Researcher: The target is a putative Y2126 family protein from Rhodobacterales, possibly just one domain of it. The site spans several strands and neighbouring loops, and the binder is a 65-residue minibinder.

Target sequence: MKFLVTTMFAFFGTTAAVQACPTFSMTGVEQYNATGQQLYSPQRYSVVAGGDNYIFNCSQVRPLTDTGPGYFASQPDFSFFLSGMGPYSLHITVTGLCDSAVLINTGAANWYYDDDDYNDGSGGAQITLNNPSNGRIDIWAGTYEPGYCDAVLTLETF

Starting binder: VSYTDEEIERIMAELYEELGSPKMALRALLRRISPNGDEEERAQATRVANEYLARKKAEKEEAAQ

Computed backbone of the complex, before any changes:
């Protein structure tokens, strides 16, 4: 009995040991410094949206907004190091030819999510931060359904 | 330059083997297949890449049984 359990555990354990769920312990694939003033002209970044992590399986990701379905990578797609944000609000938008989603972390337990209900007719996902903090913000571009999507991240202050 | 689906899959397989990440491989594929950002080329590459990645995932799941 023990030897059969040990054999099964070894195979399943190795396949399940991969880093799962979005984490802020990893720095984004792309890293940028930006000021609130610089972002007053919208900044656009190409990104592949999607990932292997279904957000509802991720108990440590508890957005302060509503949470909907979404597939995201573990590593952020971007880390932005923001400064001069005090006078501004910040819009973070992901658009693509798929039903996109956006997830961000602004520090520790501060998660925000949106899906493709952005009402400007683009079909994009958008998070608005009315009082964005200076410092690091991590951004994931995700998809509503499994798969990968050619997408664009837009950051703009107002 | 236009590519066939077979050519795109071959390039994708090489990138995926080298990079080990679906997202990084597709990002690199898009830059190679569509350097000027043509939407038809990007859509073709994205479709072929997703089909390839779905097959690889299915193979990995079958081998784990």
């Amino acid at each position: 009995m023990k030897f059969l359990v040990t054999t099964m555990f070894a195979f399943f354990g190795t396949t399940a040991a991969v880093q799962a769920c979005p984490t802020f312990s990893m720095t984004g694939v792309e890293q940028y410094n930006a000021t609130g003033q610089q972002l007053y002209s919208p900044q656009r970044y190409s990104v592949v949206a999607g990932g292997d992590n279904y957000i509802f399986n991720c108990s440590q990701v508890r957005p302060l907004t509503d949470t909907g379905p979404g597939y995201f990578a573990s590593q952020p797609d971007f880390s932005f190091f923001l400064s001069g944000m005090g006078p501004y609000s910040l819009h973070i938008t992901v658009t693509g030819l798929c039903d996109s989603a956006v997830l961000i972390n602004t520090g520790a337990a501060n998660w925000y999510y949106d899906d493709d209900d952005y009402n400007d007719g683009s079909g994009g996902a958008q998070i608005t931060l009315n009082n964005p903090s200076n410092g690091r913000i991590d951004i994931w571009a995700g998809t509503y359904e499994p798969g990968y999507c050619d997408a664009v991240l837009t950051l703009e202050t107002f | 330059v236009s590519y066939t689906d077979e050519e795109i899959e071959r390039i994708m397989a090489e990138l995926y083997e080298e990079l080990g990440s679906p997202k990084m491989a597709l990002r690199a594929l898009l830059r190679r297949i569509s350097p000027n950002g043509d939407e038809e080329e990007r859509a073709q590459a994205t479709r072929v890449a997703n089909e390839y990645l779905a097959r690889k995932k299915a193979e990995k799941e079958e081998a784990a049984q």

How do they meet?

Modeller: All structures and outcomes here come from computation, not measurement. The binder's second helix presents Pro22, Lys23, Leu26, Arg27 and Leu30, and its third presents Arg42, Asn50 and Leu53. They meet the target's hydrophobic Val48 and aromatic Tyr148, along with its acidic Glu30, Asp77 and Asp150.

Researcher: The starting design is our baseline, and mutations are always in the binder. What does K23Q do? Lys23 forms a salt bridge with target Asp77, hydrogen-bonds to the Val48 and Gly50 backbone, and packs against Val48 and Tyr148.

Modeller: It makes an equally good predicted binder, more or less, so the baseline stays. Gln23 keeps the packing and the Val48 bond, and hydrogen-bonds to Asp77. The positive charge seems dispensable.

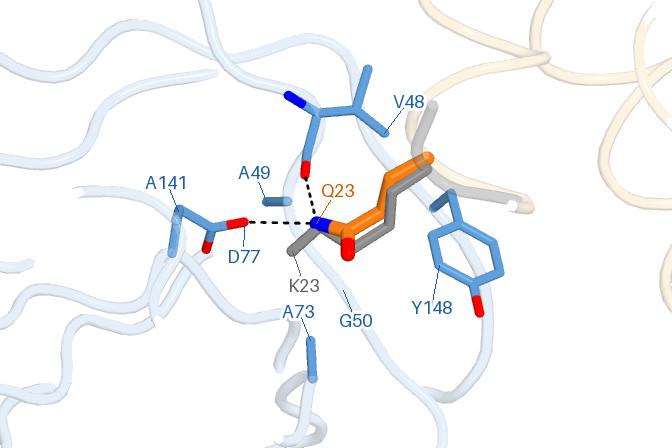
K23Q near target Val48, Gly50, Asp77 and Tyr148, with the old side chain gray, the new one orange and target residues blue. Throughout, dashed lines are the polar contacts of just the one model drawn; a bond that most other predictions lack is treated as absent in the text.

Researcher: And E39L? Glu39, in the third helix, has no consistent target contact.

Modeller: This design is a better predicted binder and becomes the baseline. Leu39 has no consistent contact either, so contacts don't explain the gain. Removing a negative charge might suit this acidic site.

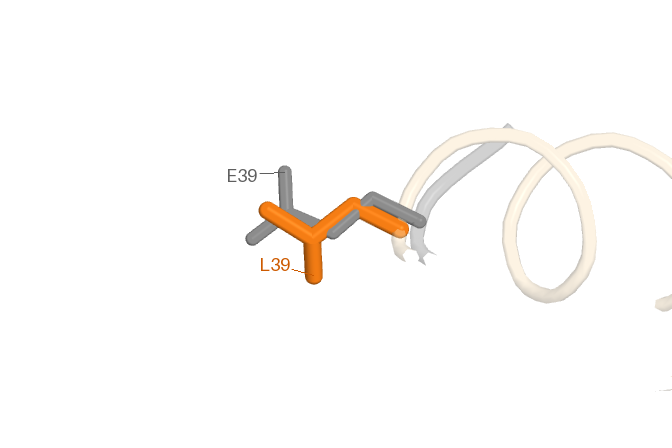
E39L, with no target residue near enough to draw.

Researcher: What about L26A with N50S? Leu26 rests on target Val48, while Asn50 lies against Tyr148 and hydrogen-bonds to its backbone.

Modeller: The pair gives a far poorer predicted binder, with no reliable placement on the target. Shortening both side chains may remove packing and a hydrogen bond together, but their shares can't be separated.

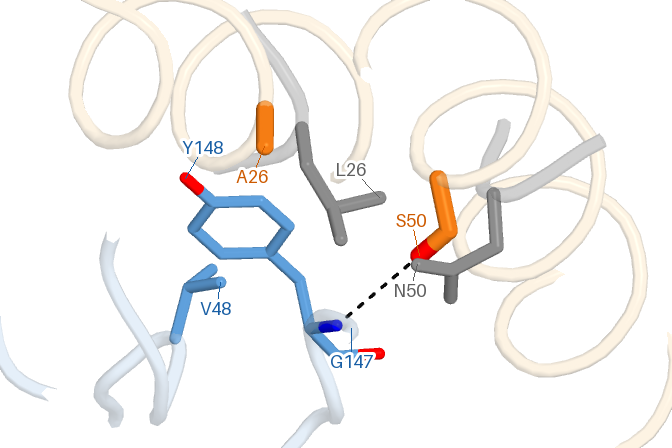
L26A and N50S near target Val48, Gly147 and Tyr148.

Researcher: How does R27L fare? Arg27 lies against target Glu30 and forms a salt bridge with it.

Modeller: It is a better predicted binder, and Leu27 joins Leu39 in the baseline. The leucine packs against the target's strand residues Ser46 and Val48. Covering that surface probably repays more than an ion pair that competes with water.

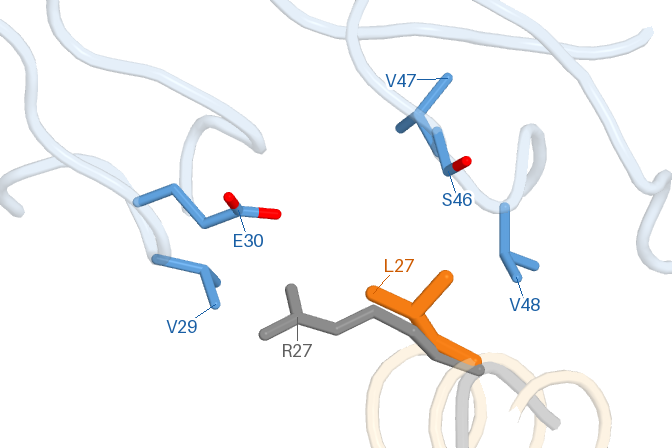
R27L beside target Glu30, Ser46 and Val48.

Researcher: And K23I? Here Lys23 bonds to the backbone of target Val48, Gly50 and Ala141, pairs with Asp77, and packs on Val48, Gly50 and Tyr148.

Modeller: It is neither a better nor a poorer predicted binder to speak of, and Lys23 stays. Ile23 loses every polar interaction but still touches Val48 and Tyr148, suggesting that hydrophobic packing can suffice here.

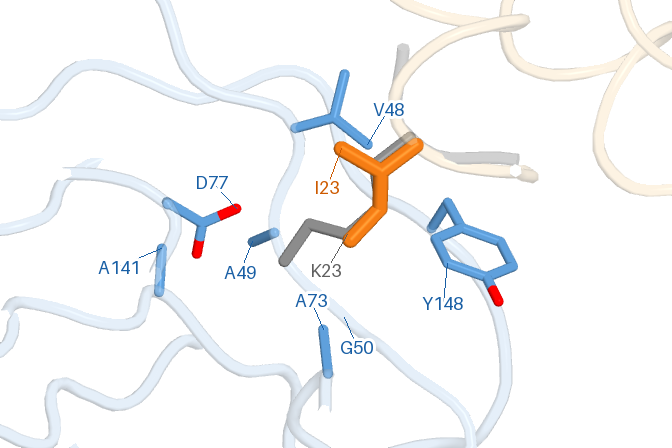
K23I among target Val48, Gly50, Asp77, Ala141 and Tyr148.

Researcher: What of M24L with R31E? Both sit in the second helix, Met24 grazing target Val29 and Arg31 grazing target Glu30.

Modeller: Together they make a better predicted binder, and both enter the baseline. Leu24 still only brushes Val29, and Glu31 has no lasting contact. That offers no explanation, and neither mutation can take the credit alone.

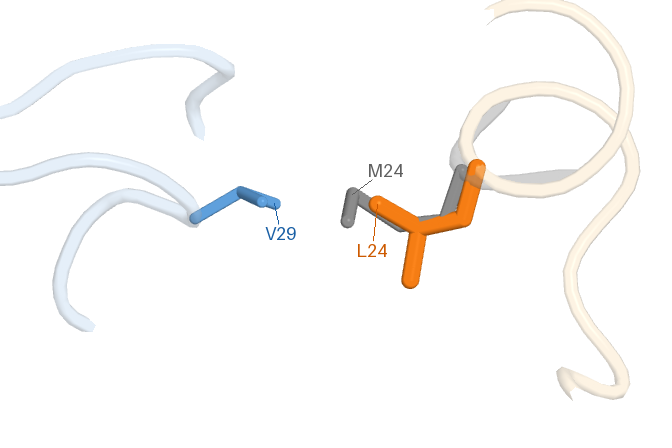
M24L beside target Val29.

Researcher: How about K23W? Lys23 lies against target Val48, Gly50 and Tyr148, with its backbone bonds and its bridge to Asp77.

Modeller: That is a much poorer predicted binder, and its position on the target becomes uncertain. Since glutamine and isoleucine are tolerated, the likely trouble is tryptophan's bulk rather than the lost charge.

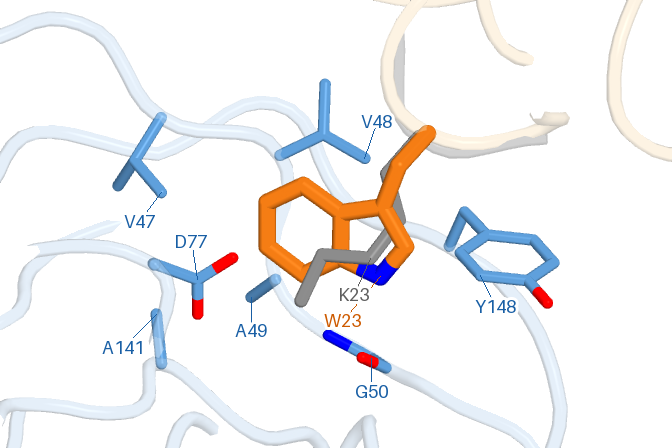
K23W laid onto the earlier design's pose, near target Val48, Gly50, Asp77 and Tyr148.

Researcher: What happens with L53Q? Leu53, in the third helix, packs against target Tyr148.

Modeller: The result is a poorer predicted binder. Gln53 hardly reaches the tyrosine, and a new contact between binder Lys23 and target Ala73 doesn't compensate. A polar amide is probably a worse partner for the ring than leucine's hydrocarbon.

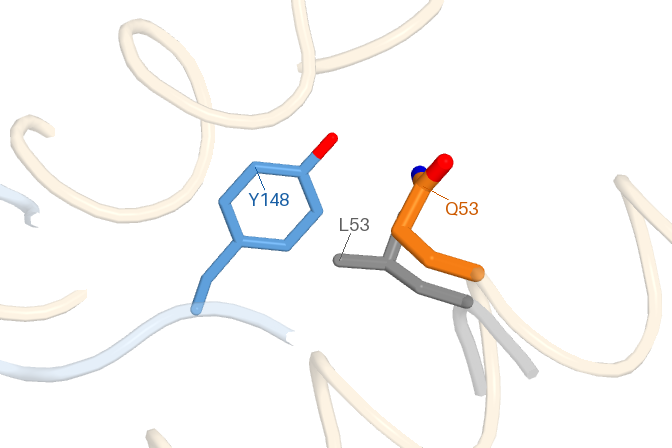
L53Q beside target Tyr148.

Researcher: And N50V? Asn50 both touches target Tyr148 and hydrogen-bonds to its backbone.

Modeller: This one is a far poorer predicted binder. Val50 still packs on Tyr148, but its side chain cannot hydrogen-bond. That points to the bond as an anchor for this target loop.

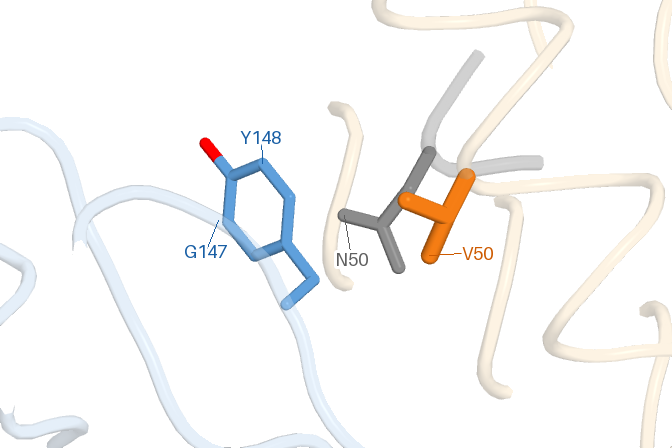
N50V beside target Gly147 and Tyr148.

Researcher: What does P22F do? Pro22, in the second helix, also sits against target Tyr148.

Modeller: It yields a much poorer predicted binder. Phe22 touches Tyr148 too, so the contacts don't show why. Proline's compact ring may fit better, or its rigid backbone may help shape the helix.

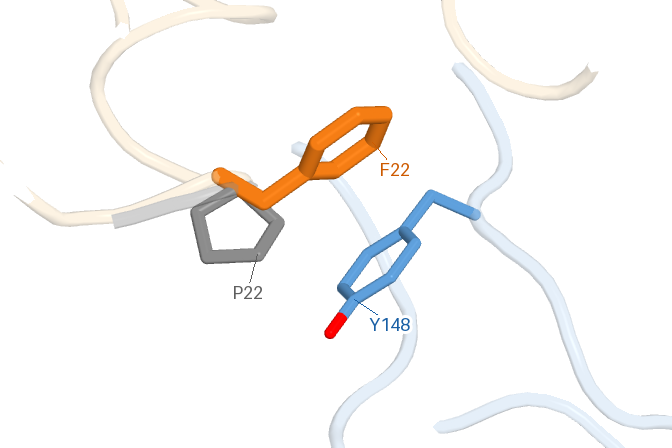
P22F beside target Tyr148, with the old binder laid onto the new pose.

Researcher: How about L30D with L53F? Binder Leu30 rests on target Asp150, and Leu53 on Tyr148.

Modeller: The combination is a poorer predicted binder. Phe53 still meets Tyr148, and binder Leu24 now packs on target Val29. But Asp30 puts a negative charge near Asp150, and binder Arg42 loses its salt bridge to that residue. Repulsion is plausible, though the phenylalanine may contribute.

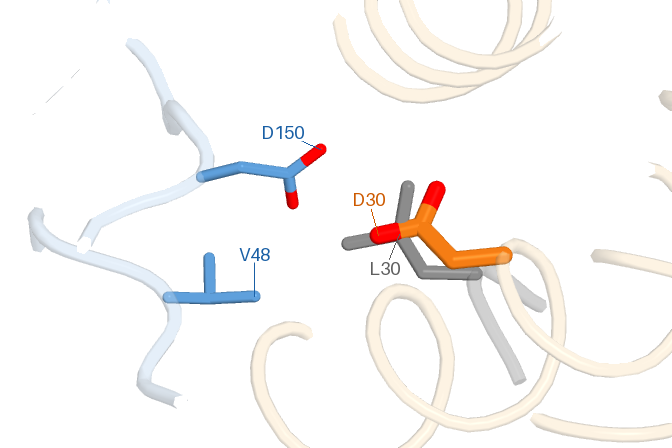
L30D near target Val48 and Asp150.

Researcher: And K23M with N50M? Lys23 engages target Val48, Gly50, Asp77 and Tyr148, and Asn50 holds the Tyr148 backbone.

Modeller: We get a far poorer predicted binder, without a dependable pose. Given the valine result, I suspect the loss of Asn50's hydrogen bond, but this design doesn't isolate it.

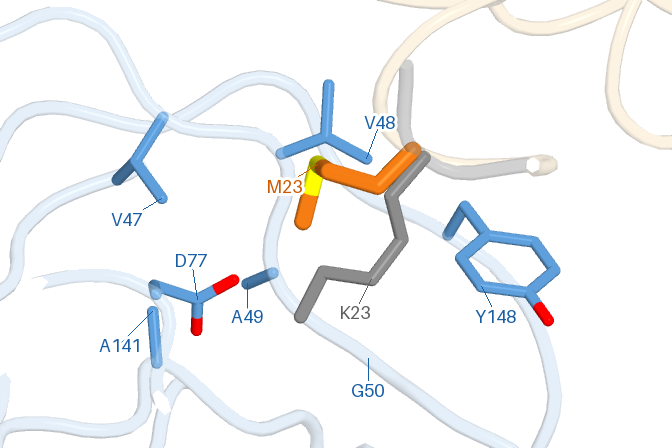
K23M laid onto the earlier design's pose, near target Val48, Gly50, Asp77 and Tyr148.

Researcher: What about L30V, at the leucine that touches target Asp150?

Modeller: It is a poorer predicted binder. Val30 retains the contact, so the cause isn't evident. Valine may fill the space less well, and its branching near the backbone is less suited to a helix.

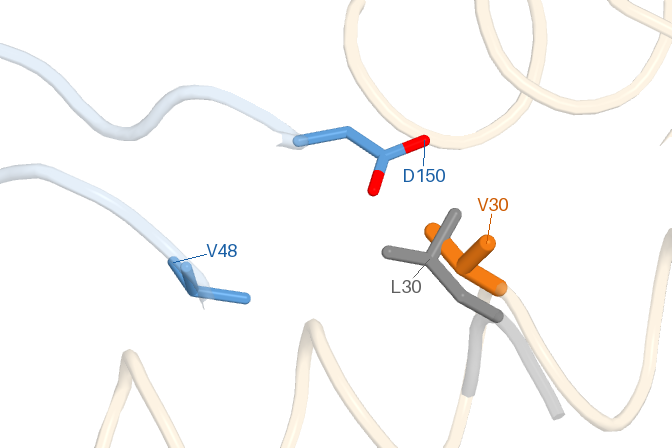
L30V near target Val48 and Asp150.

Researcher: How does R42L turn out? Arg42 forms the third helix's salt bridge with target Asp150.

Modeller: A far poorer predicted binder results. Leu42 packs on target Leu97 instead. Binder Lys57 gains a salt bridge to target Asp52, and Lys23 a bond to the Ala141 backbone, without making up the loss. Asp150, partly covered by binder Leu30, probably needs its positive partner.

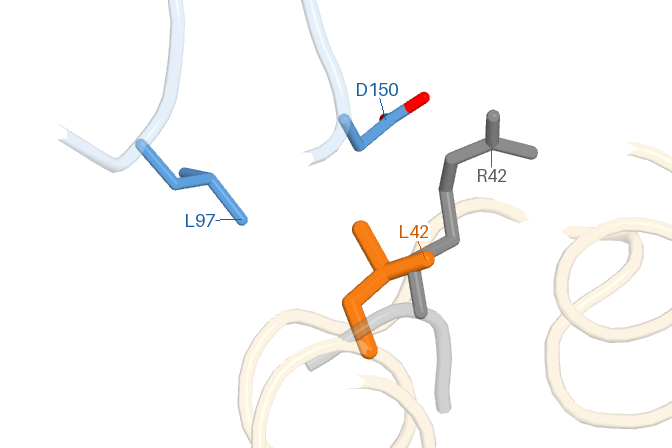
R42L near target Leu97 and Asp150.

Researcher: And L53M, at the leucine lying against target Tyr148?

Modeller: The design is a comparable predicted binder, so the baseline keeps Leu53. Met53 preserves the packing. Set beside glutamine, that suggests hydrophobic character matters more here than exact shape.

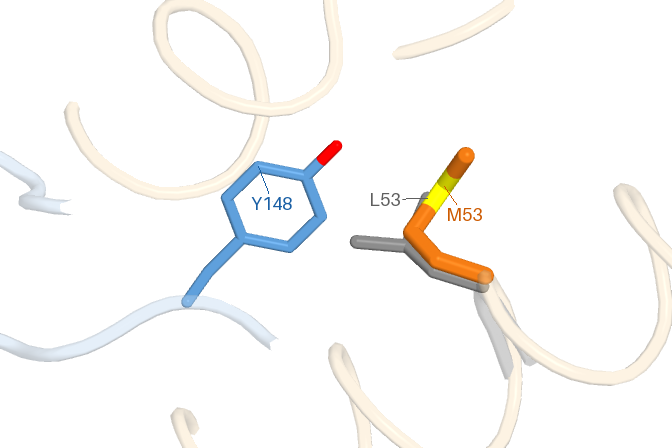
L53M beside target Tyr148.

Researcher: What of P22I with L30E? Pro22 touches target Tyr148, and Leu30 touches Asp150.

Modeller: They make a much poorer predicted binder that can't be placed with confidence. Losing the proline and bringing an acid toward Asp150 could each do harm, and I can't divide the effect.

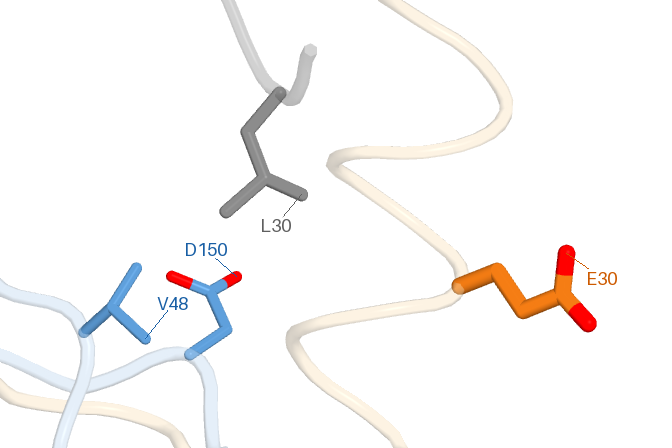
L30E laid onto the earlier design's pose, near target Val48 and Asp150.

Researcher: How about L27F with L30F? Leu27 covers target Ser46 and Val48, and Leu30 lies on Asp150.

Modeller: That design is a poorer predicted binder. Both phenylalanines keep those contacts, and Phe30 also reaches Val48. Two rings a helical turn apart may crowd the surface, though either alone could be responsible.

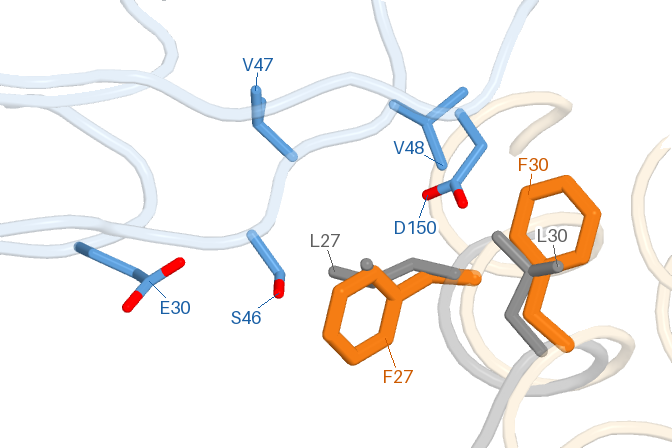
L27F and L30F near target Glu30, Ser46, Val48 and Asp150.

Researcher: And L27V, at the leucine spanning target Ser46 and Val48?

Modeller: It is a far poorer predicted binder. Val27 keeps Val48 but loses Ser46. Being hydrophobic is apparently not enough here, and leucine's extra reach probably matters.

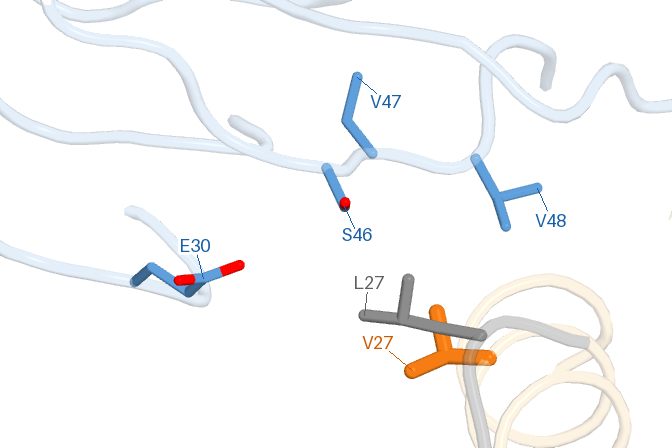
L27V beside target Glu30, Ser46 and Val48.

Researcher: Which design is best overall?

Modeller: The baseline carrying M24L, R27L, R31E and E39L. It is a far better predicted binder than the start, and its interface is modelled with confidence.

Final sequence: VSYTDEEIERIMAELYEELGSPKLALLALLERISPNGDLEERAQATRVANEYLARKKAEKEEAAQ

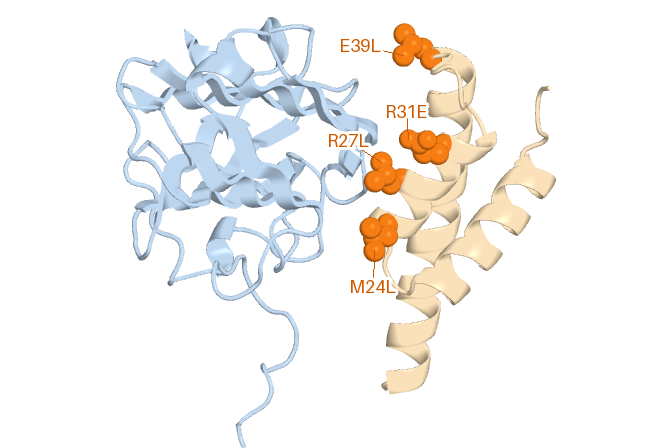
The whole final complex, with the target pale blue, the binder pale orange and side chains that differ from the start as orange spheres.

Researcher: So what does this target want from a binder?

Modeller: The predictions favor hydrophobic packing around target Val48 and Tyr148, supported by two polar anchors: binder Asn50 bonding to the Tyr148 backbone, and binder Arg42 pairing with Asp150.

Around Tyr148, they favor proline at binder position 22 and leucine or methionine at 53. Position 23 accepts lysine, glutamine or isoleucine. Across the strands, they favor leucine at 27, reaching Ser46 and Val48, and leucine at 30, against Asp150. Leu26 also covers Val48, though its own contribution isn't isolated. Leu39 and the pairing of Leu24 with Glu31 help for reasons the contacts don't reveal.

They argue against hydrophobic replacements for either polar anchor, phenylalanine at 22, tryptophan at 23, valine at 27 or 30, and glutamine at 53. On evidence from paired mutations only, they also disfavor an acid at 30, beside Asp150, and phenylalanines at both 27 and 30.